Client: What kind of surface does this minibinder cover on the Panacea domain-containing protein from Veillonella?

The target sequence is: MEAMKVAEFIITQYYNMNKPITNLKLQKLLYFVQGASLAIFDEPAFTDTIEAWRYGPVVPNVYYPYSLYGPLKIRVKYEEELEDGVTRKIALFISHYYKDTDPFDLVRETHEPNSPWDKVYNKASASKEITIDSIKSYFRTRYLAEWFPNEL

The starting binder is: MDRLEELKRKAREAMQNPDLSPDEKAKKFLEIHKELKEEYGSDSELKEYFADFEQAAEPFADENGSGSREDLFILYFSLMMLIQKIQEMQQ

The predicted pose of the binder on its target:
């Protein structure tokens, strides 16, 4: 599935909450949706690449369409919904879990030592790509226990 | 304050309880679903949400442990989606 469809769903959720989302926060939530899908179901939520940028993980195929907003809120409601399924359920969970979280706190989390971002950003490697394998292994230990303490 | 928030809390507490097996957790979610269906089950806007949960519950209908950990997460998310939809309709 394309990350843009997941992004439109997240934007609509935040519109409906009266908490319009910024592009910065949107990128972090897409990263968390992908991480949750990989960690719980061993399947990516979307096929689009995630890259390590200065302010954390970014999905460029979503970032650039919304770059016109700059730091401003994206006040849009989309009529077509994400298809029913596991990805939609994960995106809804992530949207509500982080509804009151400051975007820069999310950036700080993505910068933690040995995070998927930390392993790629500013390294000698030519690639900016944060791989799905790196995300999956990190999320299984770092985020499942946070979202579902005592489950693991 | 409000019953729907209490049901969400009950579901989260069951999901997080290390003393419950996956089947015991699923039973708690089924009890909540039953309560919601008795009160809201005739609402046409909720029909697909109730059906979605019931489909997600199929692996837990058999006591021989056919429900996996992944199946339990799907069931939990489906219940939370149902409750969230009911809350949105009431605002």
């Amino acid at each position: 599935m394309e990350a843009m469809k997941v992004a439109e769903f997240i934007i609509t959720q935040y519109y409906n909450m009266n908490k319009p989302i910024t592009n910065l926060k949107l990128q972090k939530l897409l990263y968390f949706v992908q991480g949750a899908s990989l960690a719980i179901f061993d399947e990516p939520a979307f096929t689009d690449t995630i890259e390590a940028w200065r302010y954390g993980p970014v999905v460029p195929n979503v970032y650039y369409p919304y770059s016109l907003y700059g730091p401003l809120k994206i006040r849009v409601k989309y009529e077509e919904e994400l298809e029913d399924g596991v990805t939609r359920k994960i995106a809804l969970f992530i949207s509500h879990y982080y509804k009151d979280t400051d975007p820069f706190d999310l950036v700080r989390e993505t910068h933690e030592p040995n995070s998927p971002w930390d392993k790629v950003y500013n390294k000698a490697s030519a690639s900016k790509e944060i791989t799905i394998d790196s995300i999956k292994s990190y999320f299984r230990t770092r985020y499942l226990a946070e979202w579902f303490p005592n489950e693991l | 304050m409000d019953r729907l928030e209490e049901l969400k809390r009950k579901a989260r507490e069951a999901m997080q309880n290390p003393d419950l097996s996956p089947d015991e957790k699923a039973k708690k979610f089924l009890e909540i679903h039953k309560e919601l269906k008795e009160e809201y089950g005739s609402d046409s806007e909720l029909k697909e949400y109730f059906a979605d949960f019931e489909q997600a519950a199929e692996p837990f209908a058999d006591e021989n442990g056919s429900g996996s950990r992944e199946d339990l997460f799907i069931l939990y998310f489906s219940l939370m989606m149902l409750i969230q939809k009911i809350q949105e309709m009431q605002q």

Consultant: It covers a hydrophobic patch formed by target I40, F41, V86, L92 and F93 on helices and F148 on a loop, bordered by the charged K89 and E151. The binder's fourth helix supplies most of the contacts, while its first helix meets the target's C-terminal loop. The structures and binding outcomes here are all computed predictions, not measurements.

Client: What happens with the binder mutations D52→Q + F77→S?

Consultant: Predicted affinity is far lower. In the starting binder, D52 on helix 3 forms a salt bridge with target K89, and F77 on helix 4 nestles among target I40, F41, K89, F93 and F148. The variant cannot be placed reliably on the target. Losing the charge, the ring or both could be responsible.

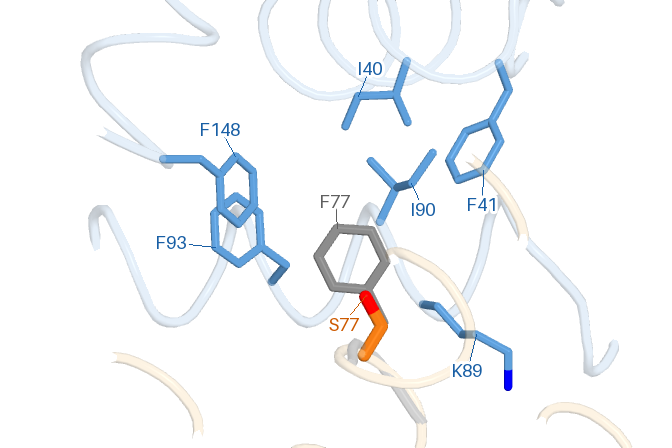
Binder F77→S is laid onto the earlier design's pose near target I40, F41, F93 and F148, with the old side chain gray, the new one orange and target residues blue. Dashes in these pictures mark polar contacts in a single prediction; only those that persist from model to model count as bonds in the text.

Client: And F77→W on its own?

Consultant: This variant ranks far worse, and no dependable binding geometry emerges. Tryptophan is aromatic like phenylalanine, but its larger ring system may not fit the same space.

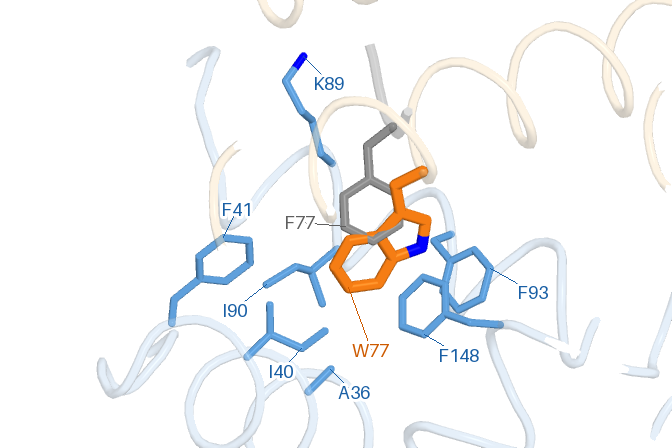
Binder F77→W is shown with target I40, F41, K89, F93 and F148.

Client: What does N17→S do?

Consultant: It is predicted to be advantageous, so this variant becomes the parent sequence on which further mutations are made. Neither asparagine nor serine at this binder loop position keeps a steady contact with the target, so the contacts do not explain the gain.

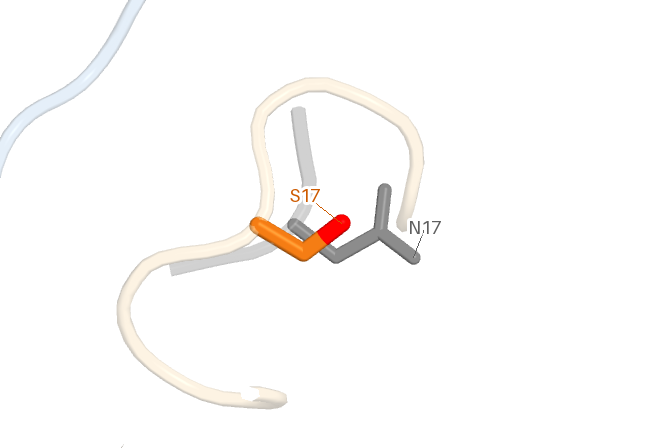
Binder N17→S is shown with no target residue close enough to draw.

Client: How does F73→L + I74→L compare?

Consultant: It is expected to be a much weaker binder. On helix 4 of the parent sequence, F73 rests against target I40, F41 and F148, and I74 against target F41 and V86. With the leucines, the binder's placement becomes uncertain. Both positions stay hydrophobic, which suggests that shape matters at one or both.

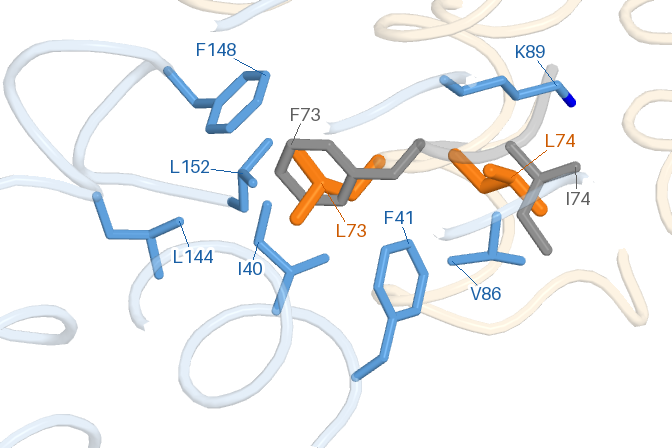
Binder F73→L + I74→L is shown with target I40, F41, V86 and F148.

Client: What about E70→R + M81→E?

Consultant: Predicted affinity is far higher, and both helix 4 mutations enter the parent sequence. Binder R70 keeps the contact E70 makes with target F41 and adds a hydrogen bond to that residue's backbone. Binder M81 lies against target K89 and L92, whereas E81 lies against R88 and L92 and forms salt bridges with R88 and K89. The hydrogen bond from binder S78 to target K89 disappears. An acid beside two basic residues is a plausible source of the gain, but neither mutation is seen alone.

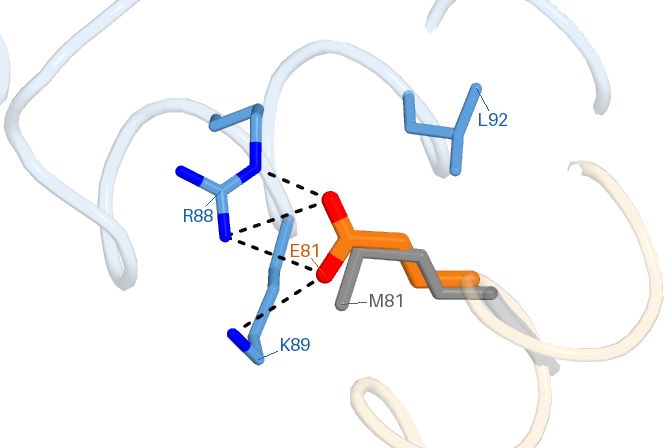
Binder M81→E is shown with target R88, K89 and L92.

Client: How does D52→E + F77→Y fare?

Consultant: It ranks far lower than the parent sequence. Binder E52 keeps the salt bridge to target K89 and adds one to R88. Binder Y77, however, touches only target K89 and F93, losing I40, F41 and F148. Binder Q16 also lets go of target W147 and P149, and the hydrogen bond from binder R70 shifts to the backbone of target I40. Tyrosine's hydroxyl may suit the hydrophobic patch poorly, though the two mutations cannot be separated.

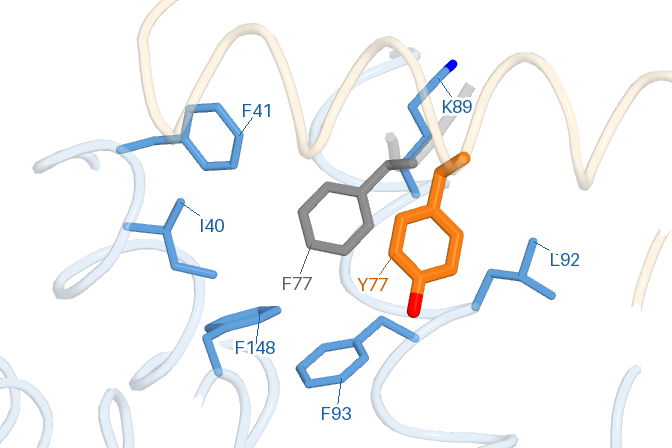
Binder F77→Y is shown among target I40, F41, K89, F93 and F148.

Client: What is the prediction for F77→Q?

Consultant: It is predicted to be very damaging. Binder Q77 still reaches target K89 and F93 but gives up I40, F41 and F148. Other contacts rearrange, including the loss of the hydrogen bond from binder Q16 to the backbone of target W147. A polar amide is probably a poor substitute for a broad nonpolar ring here.

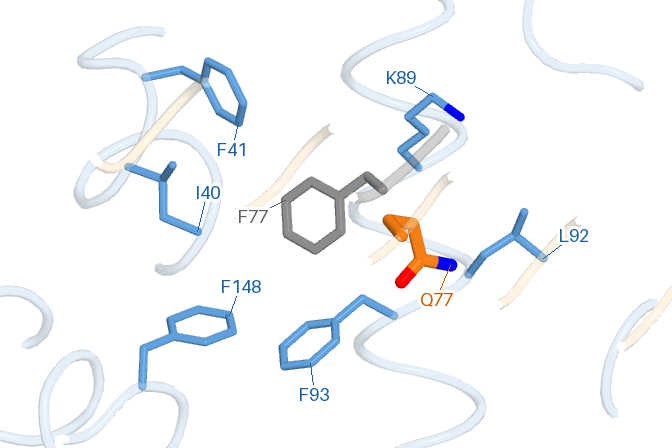
Binder F77→Q is shown with target I40, F41, K89, F93 and F148.

Client: And F73→V + E81→K?

Consultant: The pair ranks far worse, with no trustworthy model of the complex. Valine has less reach than binder F73, which spans target I40, F41, F148 and E151. Lysine puts a positive charge where binder E81 pairs with target R88 and K89. Lost packing and charge repulsion are both reasonable explanations.

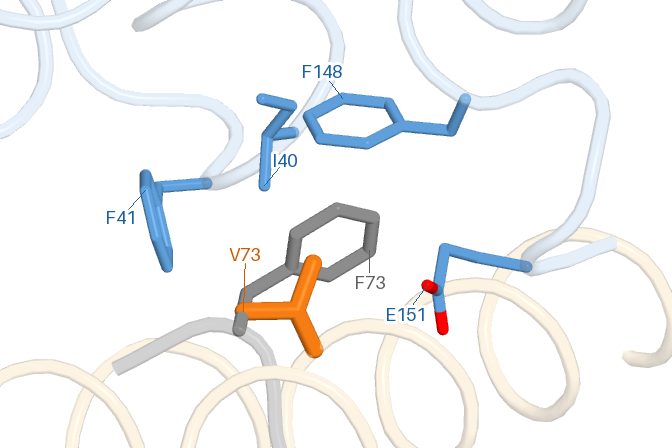
Binder F73→V is shown with target I40, F41, F148 and E151.

Client: What comes of Q16→K + Q84→V?

Consultant: This variant is expected to be a stronger binder and becomes the parent sequence. On helix 1, K16 keeps the contact with target P149, while a backbone hydrogen bond to target N150 replaces the glutamine's bond to the W147 backbone. On helix 4, V84 touches target H96 as well as L92, which the glutamine already reaches. Binder R70 loses its hydrogen bond to target F41. A compact nonpolar side chain may sit better beside target L92, but either mutation could carry the gain.

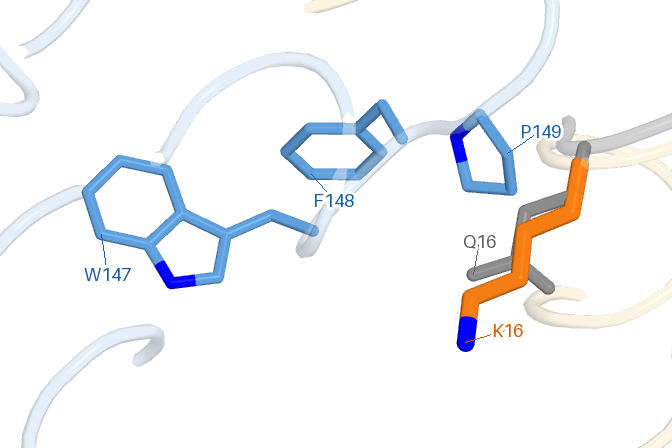
Binder Q16→K is shown beside target W147, F148 and P149.

Client: How about S21→T + R69→Y?

Consultant: Predicted affinity is much lower. Binder loop position 21 has no lasting target contact with either side chain. On helix 4, R69 forms a salt bridge with target E151 in the parent sequence, whereas Y69 leans on target L152. The lost charge pair is the likelier cause, although this variant does not isolate it.

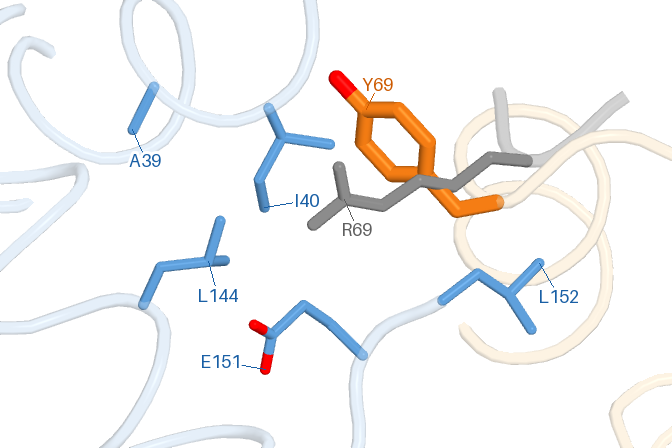
Binder R69→Y is shown with target I40, L144, E151 and L152.

Client: And M15→L + R69→Y?

Consultant: That combination ranks far lower too. Binder Y69 again trades the salt bridge with target E151 for contact with L152, while L15 on helix 1 touches target F148 as methionine does. Elsewhere, binder Y76 loses target F148, binder F77 loses target I40, and binder R70 comes near the like charge of target R140. The disturbance appears to spread beyond the mutated positions.

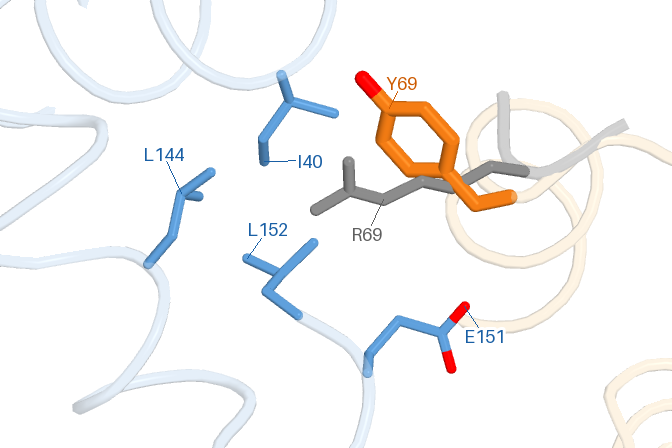
Binder R69→Y is shown near target I40, L144, E151 and L152.

Client: What does R70→Y + F77→L give?

Consultant: A much weaker binder is expected. Binder Y70 stays against target F41 but lacks the salt bridge that R70 now makes with target E43. Binder L77 retains target K89 and F93 without reaching I40, F41 or F148, and binder P18 parts from target N150. Leucine seems too small to span the patch, though the lost charge may also contribute.

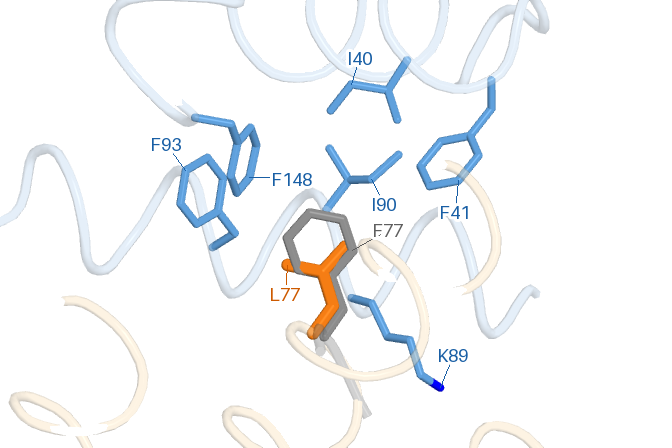
Binder F77→L is shown with target I40, F41, K89, F93 and F148.

Client: What about M15→L alone?

Consultant: By itself it is predicted to be strongly damaging. Both side chains touch target F148, so the contacts offer no explanation. Possibly the flexible, unbranched methionine fits against that ring in a way leucine cannot.

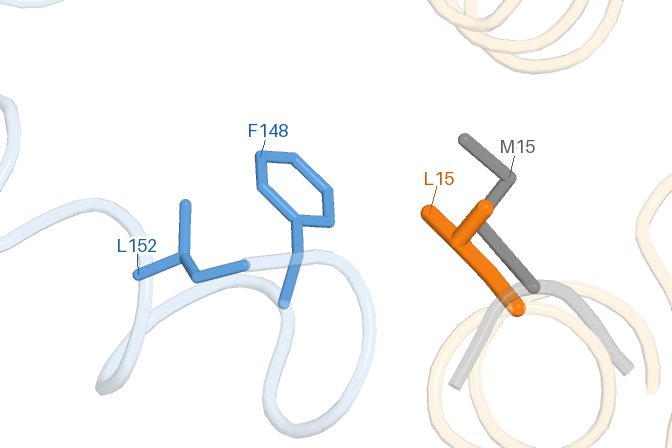
Binder M15→L is shown beside target F148 and L152.

Client: How does D19→A rank?

Consultant: About the same, so it is predicted to be tolerated, but the parent sequence keeps D19. Neither side chain at this binder loop position engages the target consistently. Binder R70 regains its hydrogen bond to the backbone of target F41, with no evident benefit.

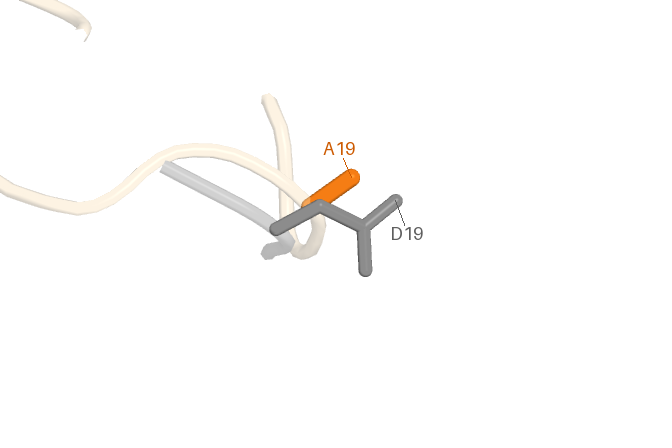
Binder D19→A is shown with no target residue near enough to draw.

Client: What happens with R69→Y + I74→L?

Consultant: The variant ranks far worse. Binder Y69 loses the salt bridge to target E151 and finds no steady partner, while binder L74 keeps target F41 but loses V86. Binder K16 and P18 both lose target N150, and binder F73 loses target F41. The share due to I74→L is unclear.

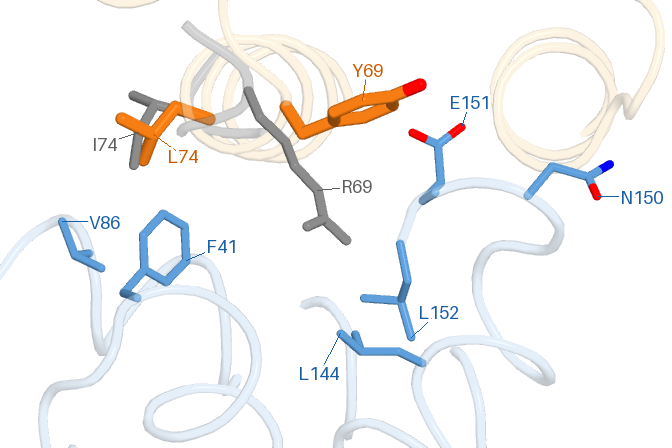
Binder R69→Y + I74→L is shown with target F41, V86, N150, E151 and L152.

Client: And R69→Y by itself?

Consultant: Predicted affinity is far lower. The salt bridge to target E151 is gone, and the tyrosine settles on no target residue. Binder P18 loses target N150, while binder R70 gains a hydrogen bond to the backbone of target I40. This mutation alone is enough for a large drop, and every variant carrying it lacks the E151 pairing, which suggests that the charge matters.

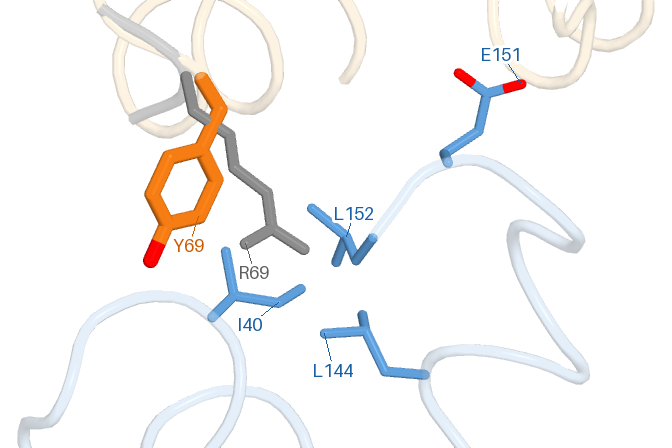
Binder R69→Y is shown alongside target I40, L144, E151 and L152.

Client: How does R70→I + F77→K fare?

Consultant: It is predicted to be severely damaging, and its position on the target is unresolved. Isoleucine cannot reproduce the salt bridge from binder R70 to target E43. Lysine would bring a charge into the hydrophobic site of binder F77, close to the positive target K89. Either change could account for the result.

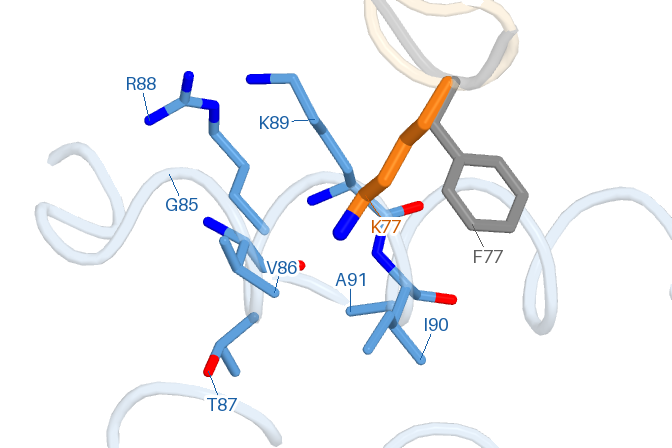
Binder F77→K is laid onto the earlier design's pose, with target V86, R88, K89 and I90.

Client: Which design ranks best overall?

Consultant: The one carrying Q16→K + N17→S + E70→R + M81→E + Q84→V. Its predicted affinity is far higher than that of the starting binder, and its interface is modelled with confidence.

Its sequence is: MDRLEELKRKAREAMKSPDLSPDEKAKKFLEIHKELKEEYGSDSELKEYFADFEQAAEPFADENGSGSRRDLFILYFSLMELIVKIQEMQQ

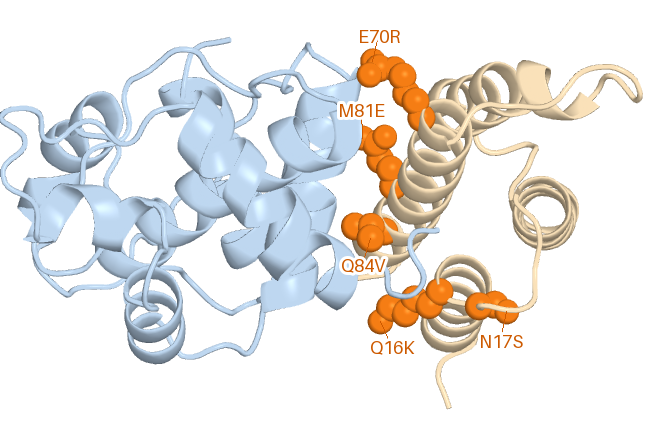
The whole final complex is shown with the target pale blue, the binder pale orange and the side chains that differ from the start as orange spheres.

Client: So what does this target want from a binder?

Consultant: The predictions favor a closely fitted hydrophobic center on helix 4. Binder F77 spans target I40, F41, K89, F93 and F148, supported by binder F73, I74 and Y76. Every variant replacing F77 ranks far worse, although only tryptophan and glutamine are isolated. The case for keeping F73 and I74 rests on paired mutations. On helix 1, methionine is preferred to leucine at position 15, against target F148.

Around that center, they favor complementary charges: binder D52 by target K89, binder E81 by target R88 and K89, binder R69 by target E151, and binder R70 by target E43. At the edges, binder K16 against the target's loop and binder V84 against target L92 and H96 are favored as a pair, and binder S17 helps for reasons the contacts do not show.

The changes to avoid are a bulkier, smaller or polar side chain at binder position 77, leucine at 15, tyrosine in place of R69 and, less certainly, a positive charge at 81.